Biochemist: The surface this nanobody covers is an exposed strand and its neighboring side chains on a TonB C-terminal domain-containing protein from Lentisphaerota.

The target sequence is: MKKYIITFAFLLALSLQAETYKEFLARFIPNKEIALPRAKNPKIRLEKIENEKIENITVIFYKRDGSIEQEITATKATISDLGNGKAELLLFDALIVATDEKGQNRKTTANQMSFKYEYQPVIIH

The starting nanobody is: QVQLVESGGGLVQAGGSLRLSCAASGFTISNYNAHWYRQAPGKEREWVAAIDARGGITHYADSVKGRFTISRDNAKNTVYLQMNSLKPEDTAVYYCNVEKYRGSDLSISYWGQGTQVTVSS

The predicted pose of the binder on its target:
């Protein structure tokens, strides 16, 4: 889909509902629960962020009943602007803990995993 | 351990061919879209090709269209990149990436560690 004509009023209305990358990044406050706009999951917590480099991050996905579905932790991560209203949170050597139906934890690791989030939907799908 | 391992890279003369493989372990790729990216020294990582989870839809960067073919074999938990008519400009580290959407605005993906492709003139 290609639309090269966007009225100023329409683009302004989208901007008032969406945030810039700088505004999105400002949500990543150390030692505070971070929620992504318009999303129930995940909840994020980090110890330190400096120049888009993150130390000691936890990413938690919750089930509908409020229990933890999946918890991902990493000592090192980065966040970057991919452009086109998307950001990437890249985790290195992540530990993934998921709870199965029996309540048992299953652990695994991933060398590199990422989460991409559309912080600014400026183009209609 | 969740892992993507690329293989099949190496040194090849211009005009030659290579087939890259990306084998997944610790999870099943059948619900993931797959991508190949590449990164040449001193350049940003660039997208090369994509294939949907079921294998029916493919997309290619203009620079490789007609020369490269992405494919997958979900029974073998593997993604492939057939590279034909190779040029020195194709020299790069090639990375496999698999991605699954989780909601409309969020995706989760895994990255491989890369395999070197060097095309000599």
């Amino acid at each position: 889909m290609k639309k090269y004509i966007i009225t100023f009023a329409f683009l302004l209305a989208l901007s008032l509902q969406a945030e810039t990358y700088k505004e999105f990044l400002a949500r990543f406050i150390p030692n505070k629960e971070i929620a992504l706009p318009r999303a129930k999951n995940p909840k994020i917590r980090l110890e330190k962020i400096e120049n888009e480099k993150i130390e000691n991050i936890t990413v938690i996905f919750y089930k509908r009943d409020g229990s933890i579905e999946q918890e991902i932790t990493a000592t090192k991560a980065t966040i970057s602007d991919l452009g086109n209203g998307k950001a990437e949170l890249l985790l290195f050597d992540a530990l993934i803990v998921a709870t199965d139906e029996k309540g048992q934890n299953r652990k695994t690791t991933a060398n590199q995993m990422s989460f991409k989030y559309e912080y600014q939907p400026v183009i209609i799908h | 351990q969740v892992q993507l391992v690329e293989s099949g890279g190496g040194l090849v003369q211009a005009g030659g061919s290579l087939r890259l493989s990306c084998a997944a372990s610790g999870f099943t790729i059948s619900n993931y879209n797959a991508h190949w990216y590449r990164q040449a020294p001193g350049k940003e990582r660039e997208w090369v090709a994509a294939i949907d989870a079921r294998g029916g839809i493919t997309h290619y960067a203009d620079s490789v269209k007609g020369r490269f073919t992405i494919s997958r074999d979900n029974a073998k938990n593997t993604v492939y990149l057939q590279m034909n008519s190779l040029k020195p400009e194709d020299t790069a580290v090639y990375y496999c990436n698999v991605e699954k959407y989780r909601g409309s605005d969020l995706s989760i993906s895994y990255w491989g560690q890369g395999t070197q492709v060097t095309v000599s003139s």

How do they meet?

Structural biologist: All structures and outcomes here are computed, not measured, so real binding may differ. Numbering runs sequentially along each chain, without an antibody scheme. The binder's CDR3 and adjoining W111 pair, backbone to backbone, with target Q112, S114, K116 and E118. Binder L106, I108 and Y110 cover hydrophobic side chains, and the binder's N-terminus lies along target T108 to N111.

Biochemist: Each variant faces the best design so far, the incumbent. What does the binder substitution R102K do?

Structural biologist: It is predicted to be neutral. At this CDR3 position, lysine rests against target F61 and forms a salt bridge with target E69, as arginine does, although binder D105 stops packing against target E118. The starting design remains the incumbent.

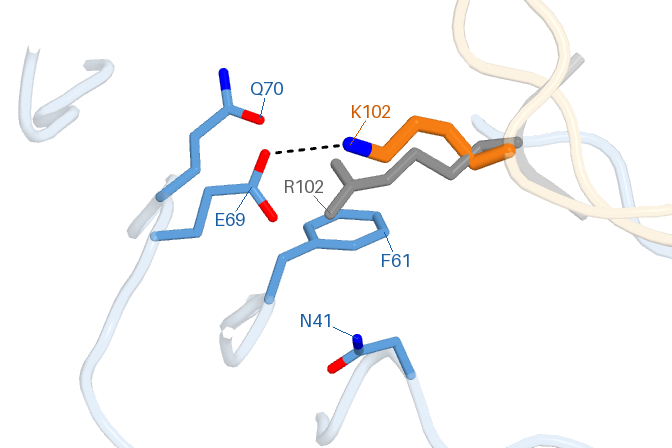
R102K, with the old side chain in gray, the new one in orange, and target N41, F61, E69 and Q70 in blue. Each close-up shows one of several predicted models, with close polar atoms joined by dashes; a bond that most other predictions lack is treated as absent in the text.

Biochemist: And I108V, further along CDR3?

Structural biologist: Predicted binding is essentially unchanged, so isoleucine stays. It touches target F61 and F115, whereas the shorter valine reaches only F115. That contact with F61 seems dispensable here.

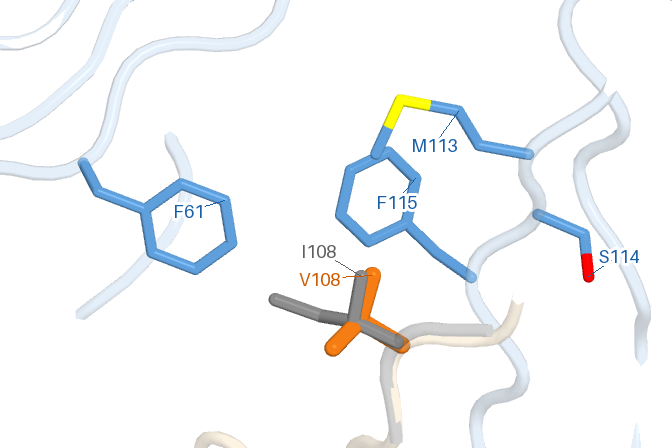
I108V beside target F61, M113, S114 and F115.

Biochemist: What about S104L with Y110N, both in CDR3?

Structural biologist: The pair is strongly disfavored by the calculation. S104 only grazes target E118, and leucine finds no steady partner. Y110 lies against target A110 and M113, packing that the small, polar asparagine largely gives up. Binder L106 also loses target F61, among other losses. Removing the ring is a plausible cause, but this variant cannot separate the substitutions.

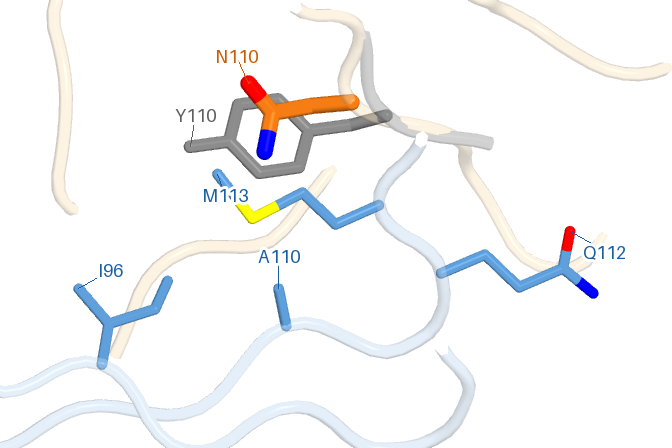
Y110N beside target I96, A110, Q112 and M113.

Biochemist: How does D105G fare in the same loop?

Structural biologist: Predicted binding is improved, and this becomes the incumbent. Aspartate forms a salt bridge with target R38 and leans on Y117 and E118, but brings its negative charge close to that of E118. Glycine keeps only the backbone hydrogen bond to E118. Meanwhile, binder S104 settles against target A39, and binder V2 gains a backbone bond to target N111. Less repulsion or a freer backbone may outweigh the lost salt bridge.

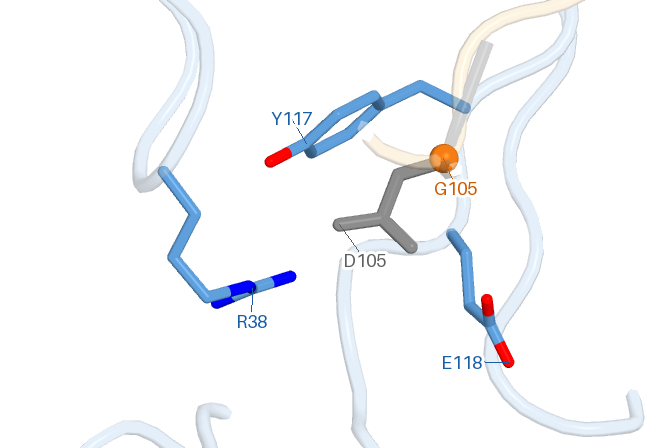
D105G with target R38, Y117 and E118.

Biochemist: What if G105D is combined with L106Y next door?

Structural biologist: That is predicted to be very harmful. Aspartate recovers its salt bridge to target R38, but again sits near E118, and the gains at binder V2 and S104 vanish. Tyrosine retains leucine's contacts with target P42, F61 and Y117 and adds N41. Undoing the glycine probably accounts for some of the damage.

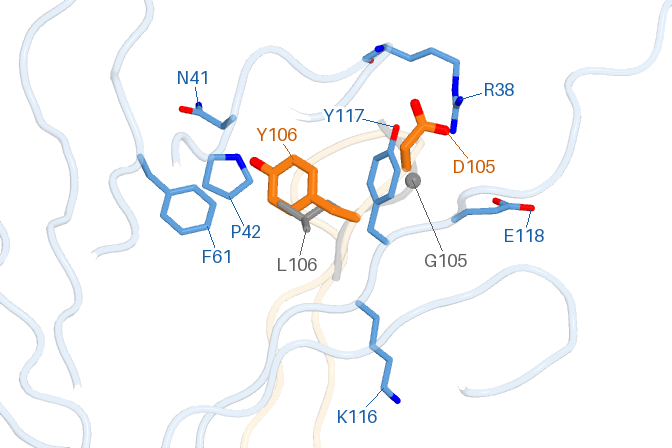
G105D and L106Y among target R38, N41, P42, F61, Y117 and E118.

Biochemist: And I57T, over in CDR2?

Structural biologist: It is predicted to be harmless, without benefit, so the incumbent stands. Neither residue makes a lasting contact with the target, which presumably explains why the added polarity matters little.

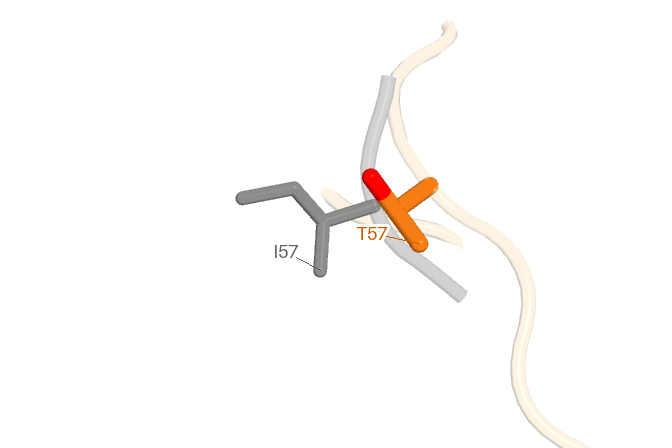
I57T, with no target residue near enough to draw.

Biochemist: Back in CDR3, what happens with S107G?

Structural biologist: Predicted binding is greatly reduced. Serine and glycine both make the backbone hydrogen bond to target K116, so the contacts do not explain it. Glycine's flexibility might destabilize the strand pairing at this point.

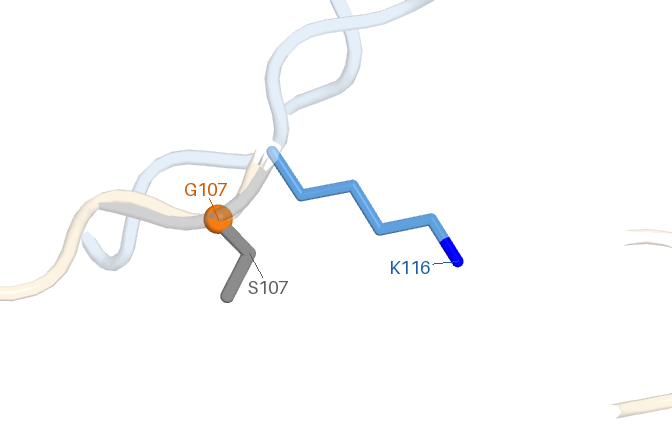
S107G opposite target K116.

Biochemist: What does S104L do alone?

Structural biologist: It is predicted to be deleterious. Serine fits against target A39, whereas leucine merely brushes R38, A39, K40 and Y117. A branched hydrophobic side chain seems poorly suited to this basic target loop.

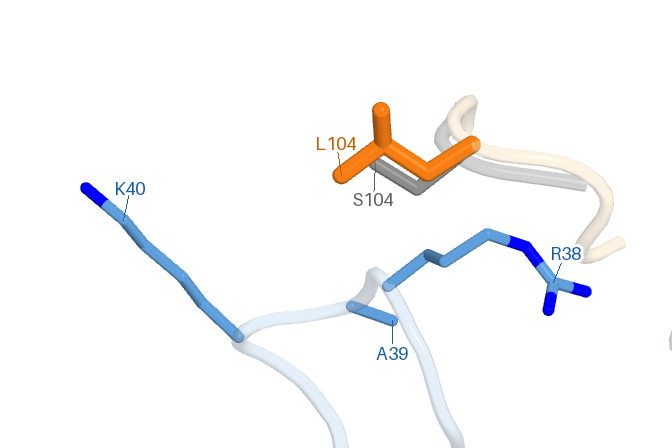
S104L near target R38, A39 and K40.

Biochemist: And S107D?

Structural biologist: The calculation disfavors it. The backbone bond to target K116 persists, but aspartate gains no salt bridge with that lysine, and binder Q1 loses its packing against target T109. The local contacts offer no clear cause.

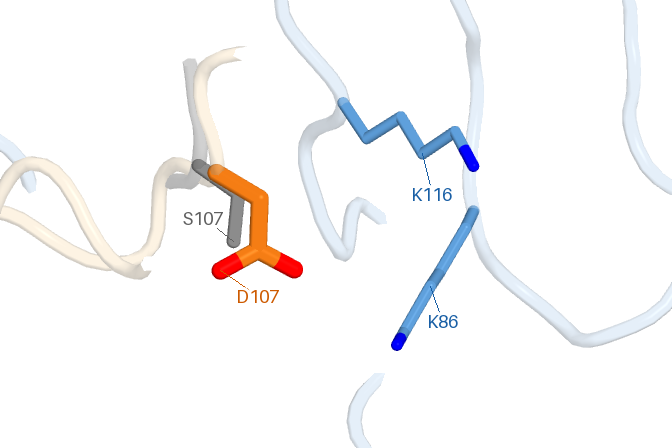
S107D with target K86 and K116.

Biochemist: How about E99D together with R102Y, both in CDR3?

Structural biologist: The combination is predicted to be neutral and is not kept. The shorter acid at 99 preserves the salt bridge to target K116. Tyrosine, like arginine, lies against target F61, and it replaces the salt bridge to E69 with a hydrogen bond. Binder L106 slips off target P42, but the substituted residues appear to fill much the same roles.

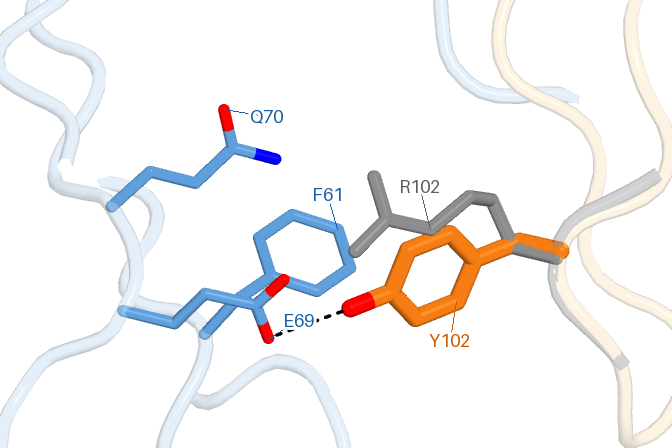
R102Y beside target F61, E69 and Q70.

Biochemist: What comes of R102A with S104E?

Structural biologist: This variant is favored by the calculation, and both substitutions join D105G in the incumbent. Alanine gives up arginine's contacts with target F61 and E69. Glutamate keeps serine's packing against target A39 and adds a hydrogen bond to the backbone of K40, while binder Q3 comes to rest on target N111. An acid plausibly suits that basic loop, although neither substitution can be credited alone.

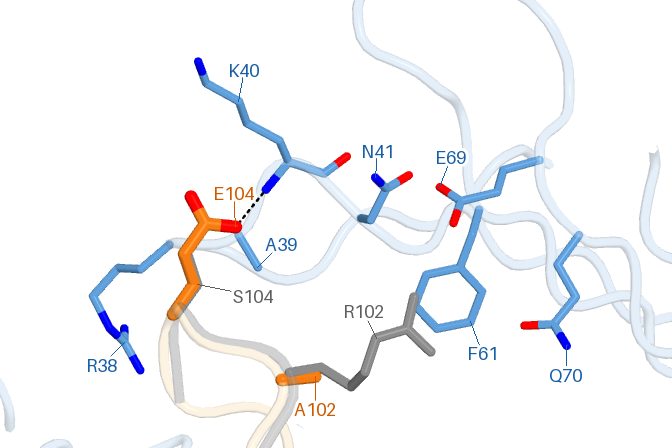
R102A and S104E with target R38, A39, K40, F61 and E69.

Biochemist: And Y110L?

Structural biologist: Predicted binding is reduced. Leucine holds on to target M113 but loses tyrosine's contact with A110. Binder Q3 also parts from target N111, and binder L106 from target Y117. Taken with the asparagine variant, this suggests that the ring's breadth matters as well as its hydrophobicity.

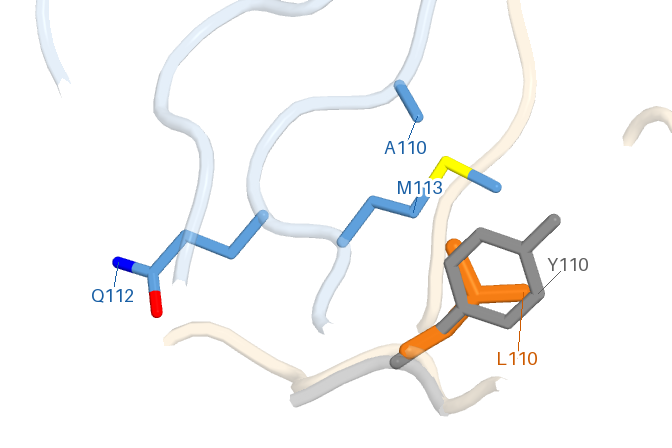
Y110L beside target A110, Q112 and M113.

Biochemist: What is the effect of G105Y?

Structural biologist: It is predicted to be harmful. Tyrosine keeps the backbone bond and adds packing against target R38, Y117, E118 and P121, yet binder E104 loses its hold on target A39 and K40. The new contacts apparently cost a neighbor more useful ones.

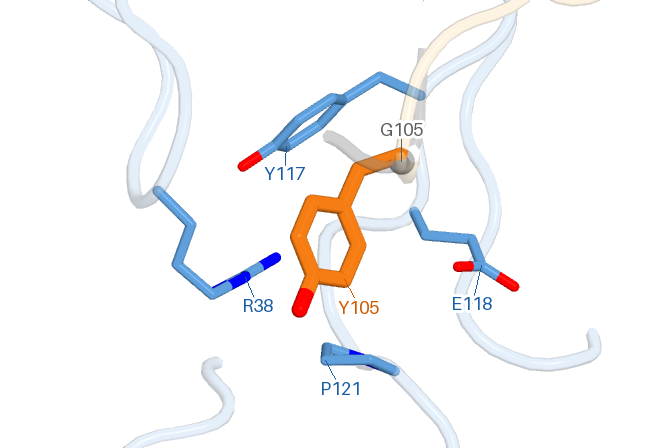
G105Y among target R38, Y117, E118 and P121.

Biochemist: How does S107H compare with the incumbent?

Structural biologist: It is disfavored by the calculation. The backbone bond to target K116 is again intact, leaving the result unexplained. Serine is preferred to glycine, aspartate and histidine, perhaps because of how it supports the local conformation.

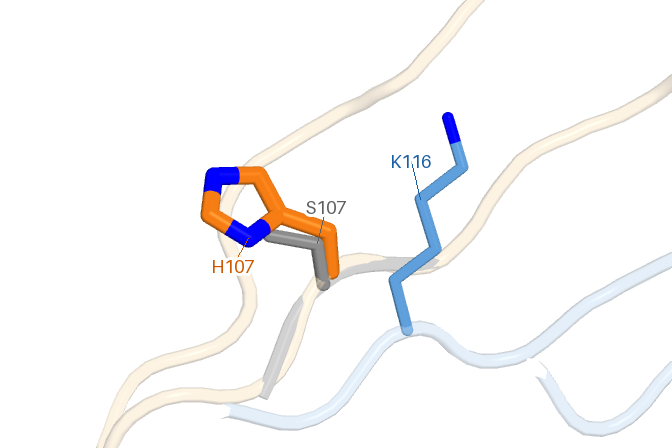
S107H opposite target K116.

Biochemist: What about L106Y by itself?

Structural biologist: Predicted binding is sharply reduced. Tyrosine adds target N41 to leucine's partners, P42, F61 and Y117. Binder E104 gains contacts with target K40 and N41, while binder Q3 loses its packing on target N111. These changes hardly explain so large a drop, but the bigger, more polar ring may fit poorly. It may likewise have hurt the earlier pairing with G105D.

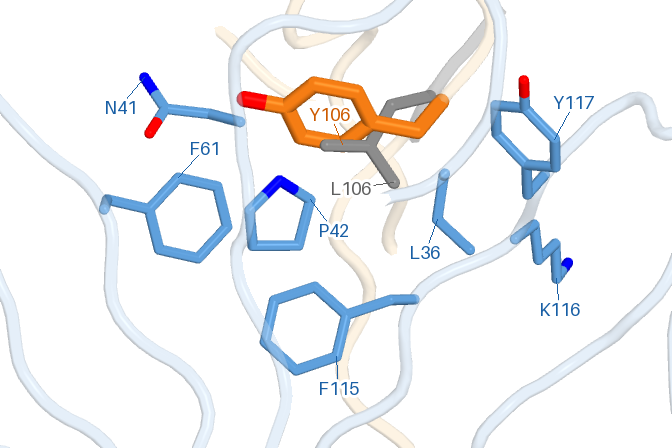
L106Y among target L36, N41, P42, F61, F115 and Y117.

Biochemist: And G105F?

Structural biologist: This is predicted to be deleterious. Like tyrosine, phenylalanine spreads over target R38, Y117, E118 and P121, while binder E104 lets go of target A39 and K40. With aspartate or either ring at 105, residue 104 fails to pack against target A39, so glycine may be what lets the loop settle there.

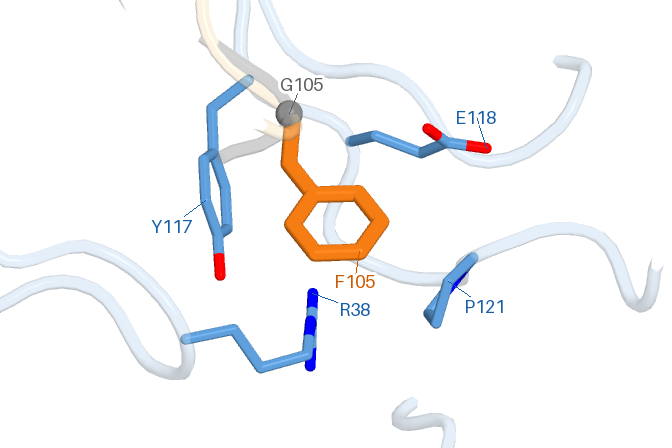
G105F among target R38, Y117, E118 and P121.

Biochemist: What does S109G do in the paired stretch of CDR3?

Structural biologist: It is predicted to be beneficial and enters the incumbent. Serine's side-chain hydrogen bond to target S114 disappears, while the backbone bond remains. Binder I108 picks up target F61, and binder L106 loses target P42. A small shift of the strand might be responsible, though the contacts do not settle it. Glycine thus has opposite predicted effects at 107 and 109.

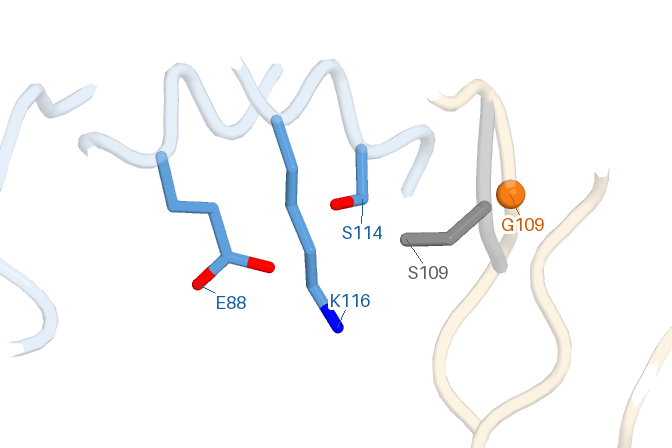
S109G near target E88, S114 and K116.

Biochemist: Which design comes out best overall?

Structural biologist: The one carrying R102A, S104E, D105G and S109G. Its predicted binding is greatly improved over the start, and its interface is modelled with confidence.

Its sequence is: QVQLVESGGGLVQAGGSLRLSCAASGFTISNYNAHWYRQAPGKEREWVAAIDARGGITHYADSVKGRFTISRDNAKNTVYLQMNSLKPEDTAVYYCNVEKYAGEGLSIGYWGQGTQVTVSS

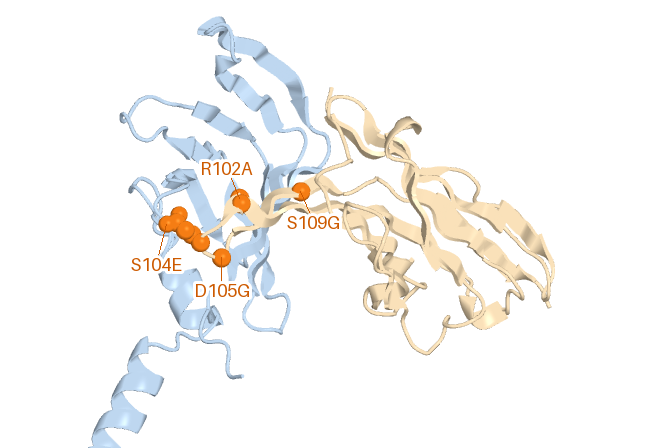
The final complex, with the target in pale blue, the binder in pale orange, and side chains that differ from the start as orange spheres.

Biochemist: So what does this target want from a binder?

Structural biologist: The predictions favor a paired strand, with binder G105, S107, G109 and W111 bonding through their backbones to target E118, K116, S114 and Q112. Hydrophobic side chains fall between them: leucine at 106 on target F61, isoleucine or valine at 108 on target F115, and tyrosine at 110 across target A110 and M113.

Around that core, the favored design has an acid at 99 for target K116, glutamate at 104 reaching the backbone of target K40, and an N-terminus lying along target T109 to N111. Arginine at 102 is dispensable, at least alongside E104.

The predictions argue against aspartate or an aromatic ring at 105, tyrosine at 106, leucine at 104, replacing serine at 107, and removing the ring at 110. On this surface, they often prefer a small residue to a larger one that touches more of the target.